# Tuning a nanobody against a helix-turn-helix protein from Eubacteriales

The target is an HTH (helix-turn-helix) domain-containing protein from Eubacteriales, and the sequence used here may be just one domain of it. The site spans a helical face rich in basic and polar side chains and the neighbouring strands, with the loop between them. The binder is a 113-residue nanobody (VHH). All structures and binding outcomes here are computed predictions, not assay measurements.

Target sequence: MTICRWFWMWQTADELLAGVEHTETKAEQAEKLILDLLADGKQMLSADIDKAAAQRGISARTVRTAKQSLGNKLISERSGTQWLLSLKTE

Starting nanobody: QVQLQESGGGLVQAGGSLRLSCAASGNISSTLESGWYRQAPGKEREFVAAIQSGGKTDYADSVKGRFTISRDNAKNTVYLQMNSLKPEDTAVYYCASDFNEYWGQGTQVTVSS

A model of the two together, with the target as the first chain:
């Protein structure tokens, strides 16, 4: 039918190009979300960032990767048994 | 999913030492932040120590100078070295990671006078 190897390869290449142009990876989406949530000097509980990501279909593992990618830009402060995150101002 | 397992708890006399370990498993190459908390009977869970991915450490005032948190990233394991133990250190000790998203089951530490 339309399941030949040639047709599959062509559609796969087209989907990859479309994905790069029209959709972000989940990791990119998570990083943008964190930057948006913490914009303008905002500070949020790390758990609330995770909840916001989950509402958008972004897994905790992906959010974890995004937090790691932000590295030194992400400032963390402990409040009791909770963690508050913010963005470094430069 | 990350799973945390504590070990190294037990019974020790006041003035003694114990080393707790927290092994992380699952799809994880490193931790963002890891920490130790404890809960004595009838009390709220309280902070003990934390270590961030960059190596910055923080301690509760009650344990500063006696407890040391460290991490072996190659083994995905966090340690709590507890020296000069006091009866008031008696509690269930929990490790937590990734800004307290993941928690272990806890290990009992009992310090006899």
């Amino acid at each position: 039918m339309t399941i030949c190897r040639w047709f599959w390869m062509w559609q796969t290449a087209d989907e990859l190009l479309a994905g790069v142009e029209h959709t972000e990876t989940k990791a990119e989406q998570a990083e943008k979300l964190i930057l948006d949530l913490l914009a303008d000097g905002k500070q949020m509980l790390s758990a609330d960032i995770d909840k916001a990501a989950a509402q958008r279909g972004i897994s905790a593992r992906t959010v974890r990767t995004a937090k790691q990618s932000l590295g030194n830009k992400l400032i963390s402060e402990r409040s009791g048994t909770q963690w508050l995150l913010s963005l470094k101002t430069e | 999913q990350v799973q945390l397992q504590e070990s190294g708890g037990g019974l020790v006399q006041a003035g003694g030492s114990l080393r707790l370990s927290c092994a992380a498993s699952g799809n994880i190459s490193s931790t963002l932040e890891s920490g130790w908390y404890r809960q004595a009977p009838g009390k709220e869970r309280e902070f003990v120590a934390a270590i961030q991915s960059g190596g910055k450490t923080d301690y509760a005032d009650s344990v500063k100078g006696r407890f040391t948190i460290s991490r072996d990233n190659a083994k995905n394991t966090v340690y709590l070295q507890m020296n000069s133990l006091k009866p008031e250190d008696t509690a269930v000790y929990y490790c937590a990671s990734d800004f307290n998203e993941y928690w272990g089951q806890g290990t009992q530490v009992t310090v006899s006078s």

Numbering is sequential along each chain, not an antibody scheme. The target's helices contribute S46, D50, A60, R61, R64, T65, K67 and Q68, its strands S76, R78, Q82, W83 and L85, and the loop G80 and T81. Mutations are always in the nanobody, and each step is compared with the current lead, initially the starting design.

## CDR1 and CDR3 around target R64 and W83

D98N, in CDR3, leaves predicted affinity about the same. D98 lies against target R64 and forms a salt bridge with it. The neutral asparagine keeps the packing but loses the bridge, and the backbone hydrogen bond from nanobody S30 to R64 also goes. This particular charge pair seems dispensable, and the lead is unchanged.

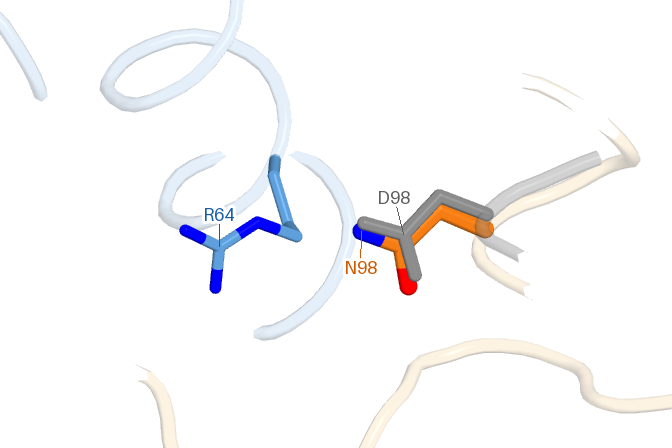
D98N beside target R64, with the old side chain in gray, the new one in orange and target residues in blue. Dashes in these pictures mark polar contacts in a single prediction; only those that persist from model to model count as bonds in the text.

With I28W in CDR1, the nanobody is predicted to bind about as well as before. Isoleucine rests on target R64, while the larger tryptophan reaches R61 too. Aromatic rings often pair well with arginine, but the added contact brings no clear benefit, so I28 stays.

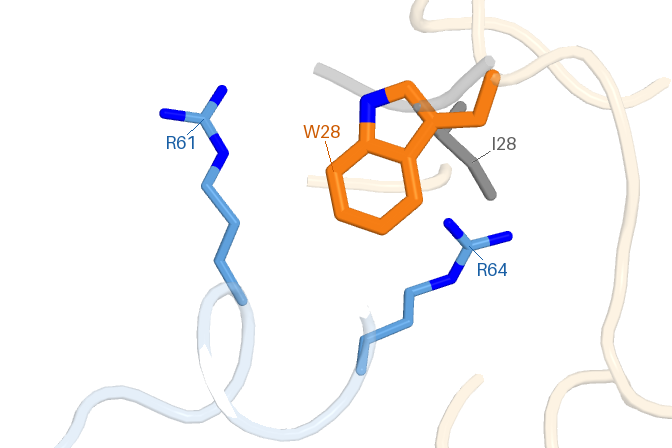
I28W with target R61 and R64.

F99A, in CDR3, is expected to reduce affinity drastically. F99 sits in a pocket formed by target S46, K67, S76, W83 and L85, and with alanine there the complex can no longer be placed reliably. A methyl group cannot fill the space of a phenyl ring, which suggests that F99 anchors the interface. It is retained.

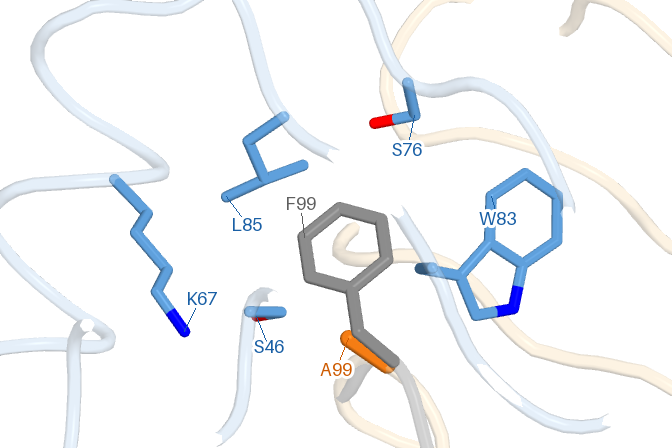
F99A among target S46, K67, S76, W83 and L85.

The CDR1 pair T31Y+L32V is predicted to bind worse and is dropped. T31 only grazes target R64 and Q68, and tyrosine manages just a light touch on Q68. L32 lies across R64, K67 and Q68, whereas the shorter valine reaches only Q68. Lost cover over the long arginine and lysine side chains is a plausible cause, though the two mutations cannot be separated.

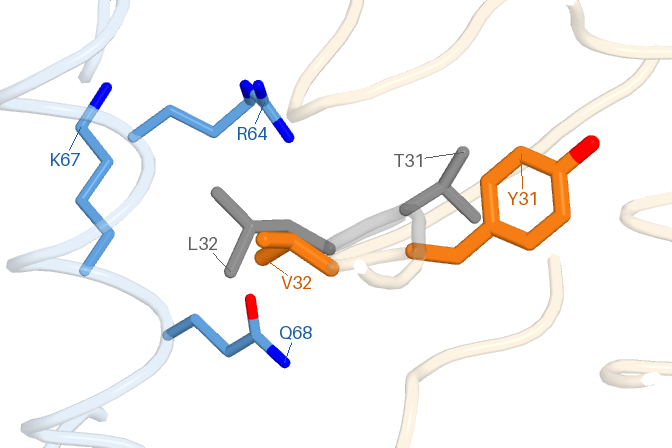
T31Y+L32V near target R64, K67 and Q68.

## The strands and the T81 loop

Predicted affinity falls with D58V in CDR2. D58 forms a salt bridge with target R78, while valine makes no lasting contact, and the S30 backbone bond to R64 disappears as well. That bond was also lost with D98N at no clear cost, so the missing charge pair is the likelier explanation. D58 stays.

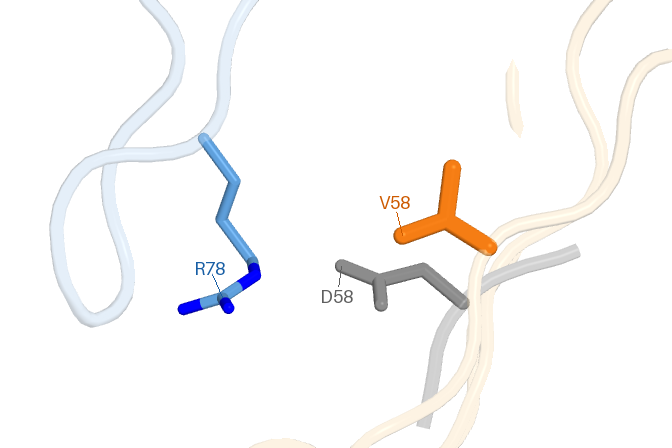
D58V with target R78.

N100F, in CDR3, is expected to hurt severely. N100 hydrogen bonds to the backbone of target T81 and leans on W83. Phenylalanine cannot make that bond and needs more room. The variant has no dependable binding pose and is discarded.

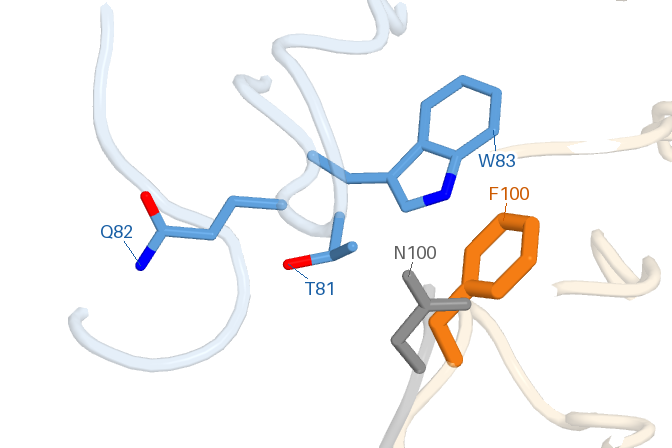
N100F laid onto the lead's pose, with target T81, Q82 and W83.

N100I is also predicted to bind worse, though less dramatically. Isoleucine keeps neither the T81 bond nor the W83 packing. The S30 backbone bond to R64 is lost, and nanobody E101 is no longer close to the like-charged target D50. Both hydrophobic replacements do poorly, so the position probably needs a compact hydrogen-bonding group. N100 remains.

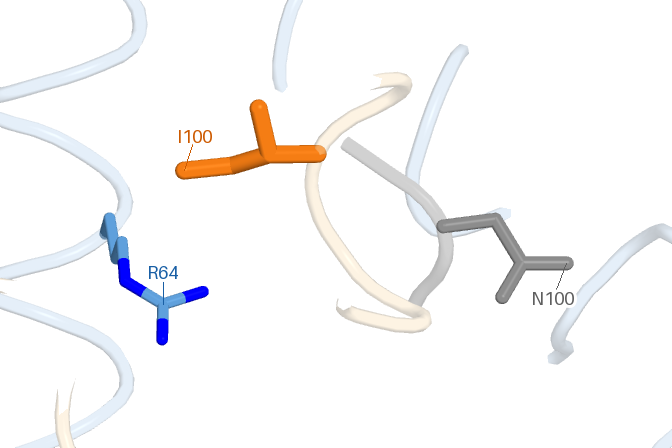
N100I with target R64, the earlier binder laid onto the new pose.

## From the end of CDR3 to the W83 pocket

Y102F, in CDR3, is expected to enhance affinity, and it becomes the current lead. Y102 has no stable contact with the target, but phenylalanine settles against R64. Removing the hydroxyl may let the ring approach the arginine without burying a polar group. Predicted affinity rises even though R64 loses its packing with I28, its backbone bond with S30 and its salt bridge with D98.

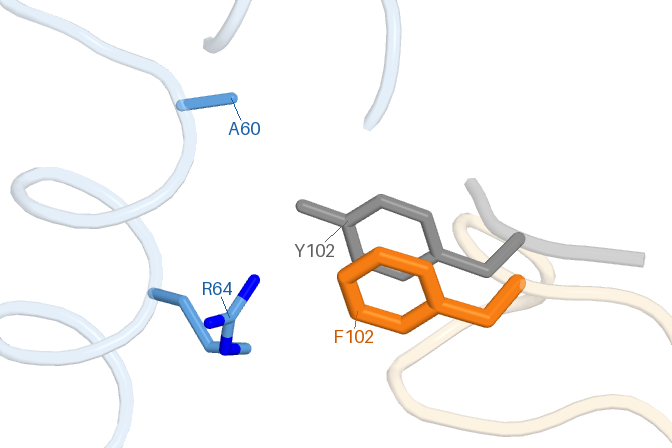
Y102F with target A60 and R64.

Predicted affinity falls sharply for E33D+F99V, spanning CDR1 and CDR3. In the lead, E33 rests on target W83 and F99 fills the adjoining pocket; the variant yields no trustworthy pose. Shrinking F99 could be enough, judging by alanine, but the shorter acid at 33 may contribute. Neither is kept.

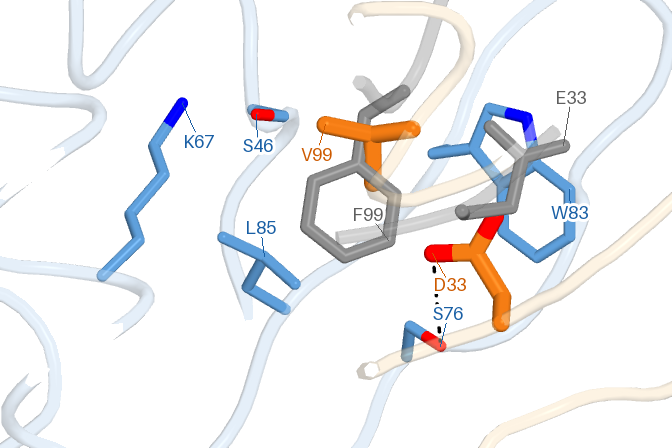
E33D+F99V with target S46, K67, S76, W83 and L85.

L32Y+F99Y is expected to hurt. Y32 still covers target R64, K67 and Q68, and Y99 meets the same pocket residues as phenylalanine. A backbone hydrogen bond that S30 makes to Q68 in the current lead is lost. The contacts explain little here: extra bulk at 32 or a hydroxyl in the pocket could be responsible. The lead stands.

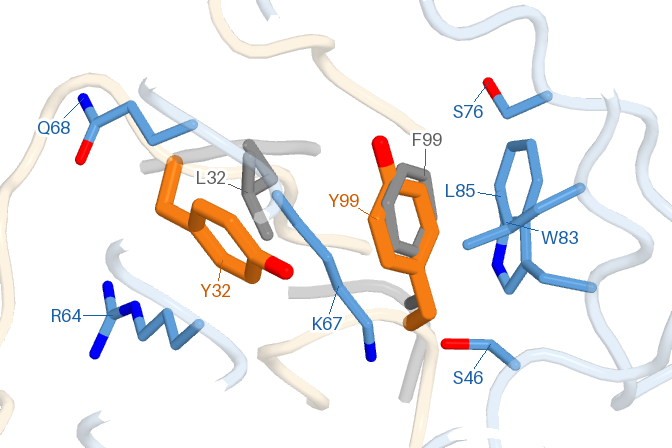
L32Y+F99Y with target S46, R64, K67, Q68, S76, W83 and L85.

The F99W variant is predicted to bind worse. Tryptophan keeps the pocket contacts and adds a hydrogen bond to target S76. Nanobody Y37 gains a hydrogen bond to W83, and I28 and D98 recover their packing and salt bridge with R64. However, F102 comes off R64 and nanobody N27 comes off R61. The larger ring may be accommodated only by shifting the surrounding loops, at a cost the new bonds do not repay. F99 stays.

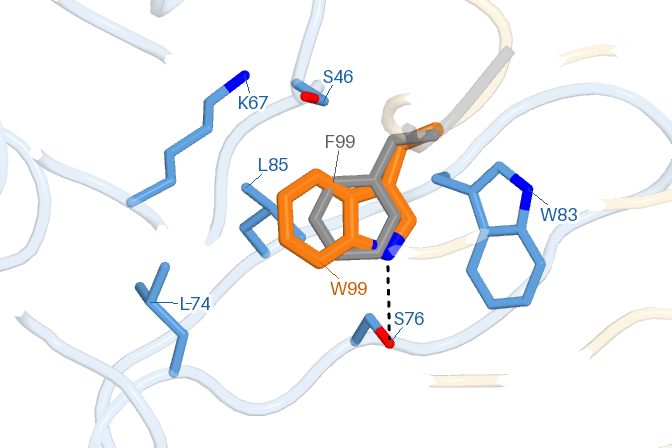
F99W with target S46, K67, L74, S76, W83 and L85.

D98S+F99L is expected to reduce affinity greatly and is set aside. The lead has D98 against target R64 and F99 in the pocket, but the variant has no reliable placement. Leucine is hydrophobic yet lacks a flat ring, and serine offers little packing surface. Earlier single mutations make 99 the stronger suspect, without isolating it here.

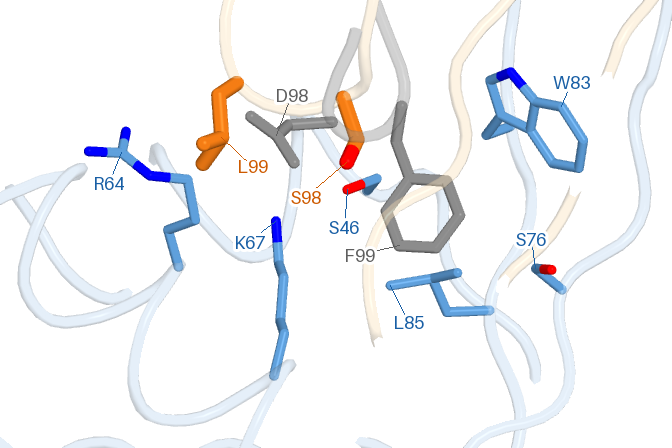
D98S+F99L laid onto the lead's pose, with target S46, R64, K67, S76, W83 and L85.

Predicted affinity rises with E33A in CDR1, which joins Y102F in the current lead. Alanine still touches target W83, as glutamate did. Around it, nanobody Q52 now packs on W83, N100 gains a hydrogen bond to W83, and framework W103 reaches T81, while the S30 backbone bond to Q68 is lost. Removing a long, charged side chain probably spares the cost of partly burying it and lets the neighbours close around the indole.

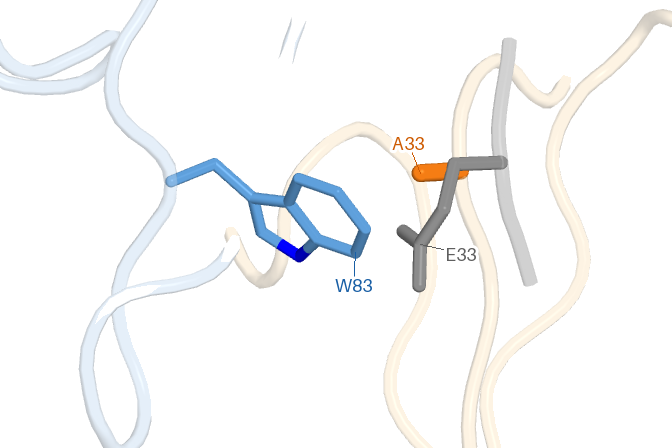
E33A with target W83.

F99Y+F102Y is predicted to bind worse. Y99 preserves the pocket contacts, but Y102 only brushes target R64, where phenylalanine sat firmly. The D98 salt bridge to R64 returns, evidently without making up the difference. Undoing Y102F could account for the decline, so the effect of F99Y alone remains unknown. Both phenylalanines stay.

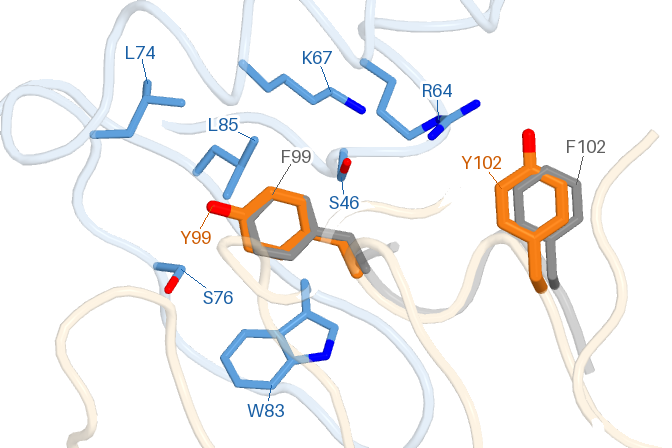
F99Y+F102Y with target S46, R64, K67, L74, S76, W83 and L85.

Q52W, in CDR2, is expected to reduce affinity. Glutamine hydrogen bonds to target S76 and packs on W83, while tryptophan keeps only the packing. N100 loses its bond to W83, and the salt bridge that E101 makes with R64 in the lead gives way to one from D98. A bulky ring seems to disturb the polar network around W83, so Q52 is retained.

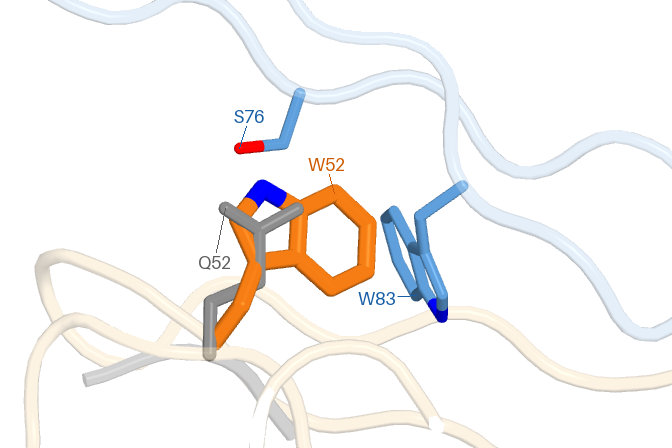
Q52W with target S76 and W83.

## CDR3 and CDR1 along the helical face

D98W+E101H is predicted to bind far worse, and the lead is unchanged. D98 packs on target R64, while E101 forms a salt bridge with it despite lying near the acidic D50. Histidine would relieve that repulsion, but the pair removes both acids near R64 and adds considerable bulk. No credible pose emerges, so the contacts cannot tell these effects apart.

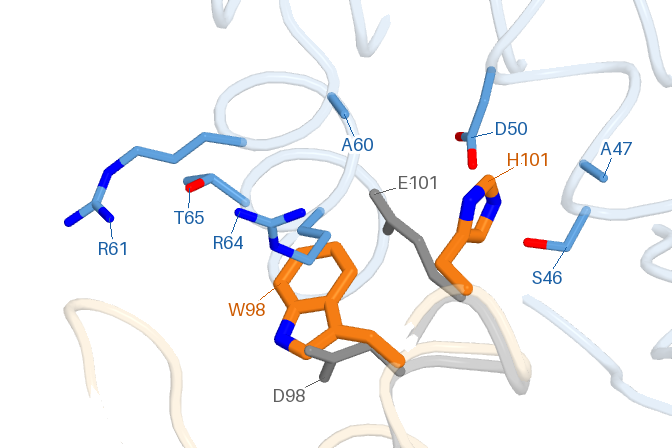
D98W+E101H laid onto the lead's pose, with target S46, A47, D50, A60, R61, R64 and T65.

With F99T, predicted affinity falls steeply. Threonine hydrogen bonds to target S46 and still touches W83, but it no longer packs on K67, S76 or L85. A new polar bond appears to be a poor trade for a filled pocket, and phenylalanine stays.

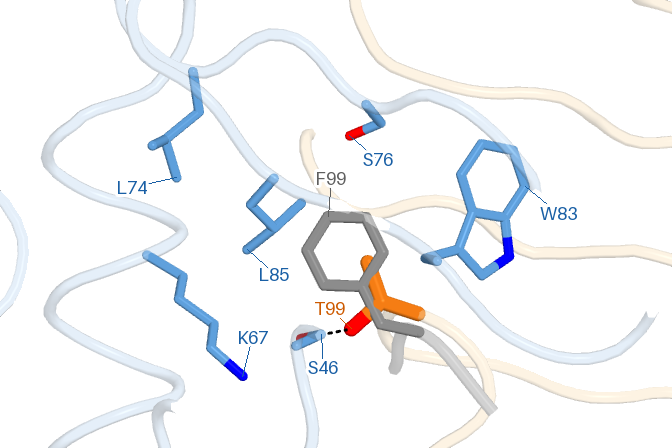
F99T with target S46, K67, L74, S76, W83 and L85.

S29G+D98E is expected to help, and both enter the current lead. S29 has no persistent contact, whereas glycine lightly touches target R61, T65 and Q68. E98 packs on R64 just as aspartate did. The clearer gains are in neighbouring CDR1 residues: N27 gains a hydrogen bond to R61, the I28 backbone bonds to R64, and S30 packs on R64. Glycine may let the loop lie closer to the helix, but the longer glutamate could matter too, and neither is tested alone.

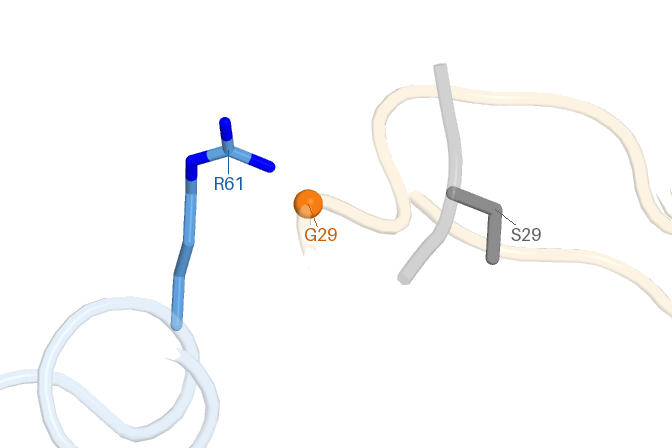
S29G with target R61, the earlier binder laid onto the new pose.

S30T+A50Y, in CDR1 and CDR2, is predicted to bind worse and is not adopted. S30 packs on target R64 and Q68, while threonine instead hydrogen bonds to T65 and Q68, the latter also through its backbone. Y50 touches W83, as alanine did. T31 trades its backbone bond to Q68 for a hydrogen bond to R64, and E98 gains one to Q68, but L32 lifts off R64 and K67. That lost packing, or crowding beside W83, may outweigh the new bonds; neither mutation can be singled out.

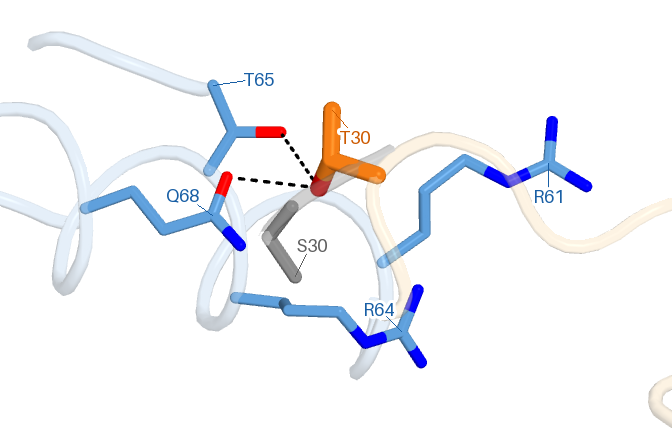
S30T with target R61, R64, T65 and Q68.

## The whole interface

The best design overall carries S29G+E33A+D98E+Y102F. It is predicted to bind far better than the starting nanobody, with a confidently modelled interface.

Final nanobody: QVQLQESGGGLVQAGGSLRLSCAASGNIGSTLASGWYRQAPGKEREFVAAIQSGGKTDYADSVKGRFTISRDNAKNTVYLQMNSLKPEDTAVYYCASEFNEFWGQGTQVTVSS

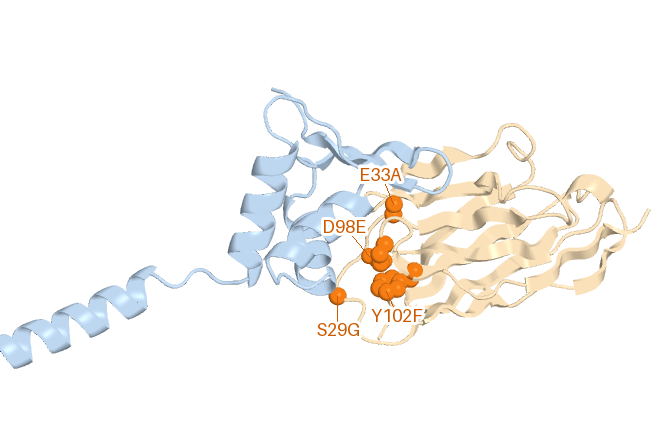
The final complex, with the target in pale blue, the nanobody in pale orange and the side chains that differ from the start as orange spheres.

Above all, the predictions favor phenylalanine at nanobody position 99, in the pocket lined by target S46, K67, S76, W83 and L85. Every variant with a non-aromatic residue there does far worse. Those with tryptophan or tyrosine lose less, although tyrosine, valine and leucine appear only alongside other mutations.

Around target W83, they favor a small, uncharged A33 and the amides Q52 and N100, which hydrogen bond to target S76 and the T81 backbone respectively. An acid at 58 suits target R78, and framework Y37, F47 and W103 rest on T81 and R78.

Along the helix, the favored arrangement has L32 across target R64, K67 and Q68, and F102 against R64. E98 and E101 flank that arginine, and CDR1 runs close to the helix, with the G29 and E98 pair supported only jointly.

The predictions argue against emptying or overfilling the pocket at 99, putting hydrophobic residues at 52, 58 or 100, and restoring the hydroxyl at 102. Extra hydrogen bonds do not appear to compensate when packing in the pocket or on R64 is lost.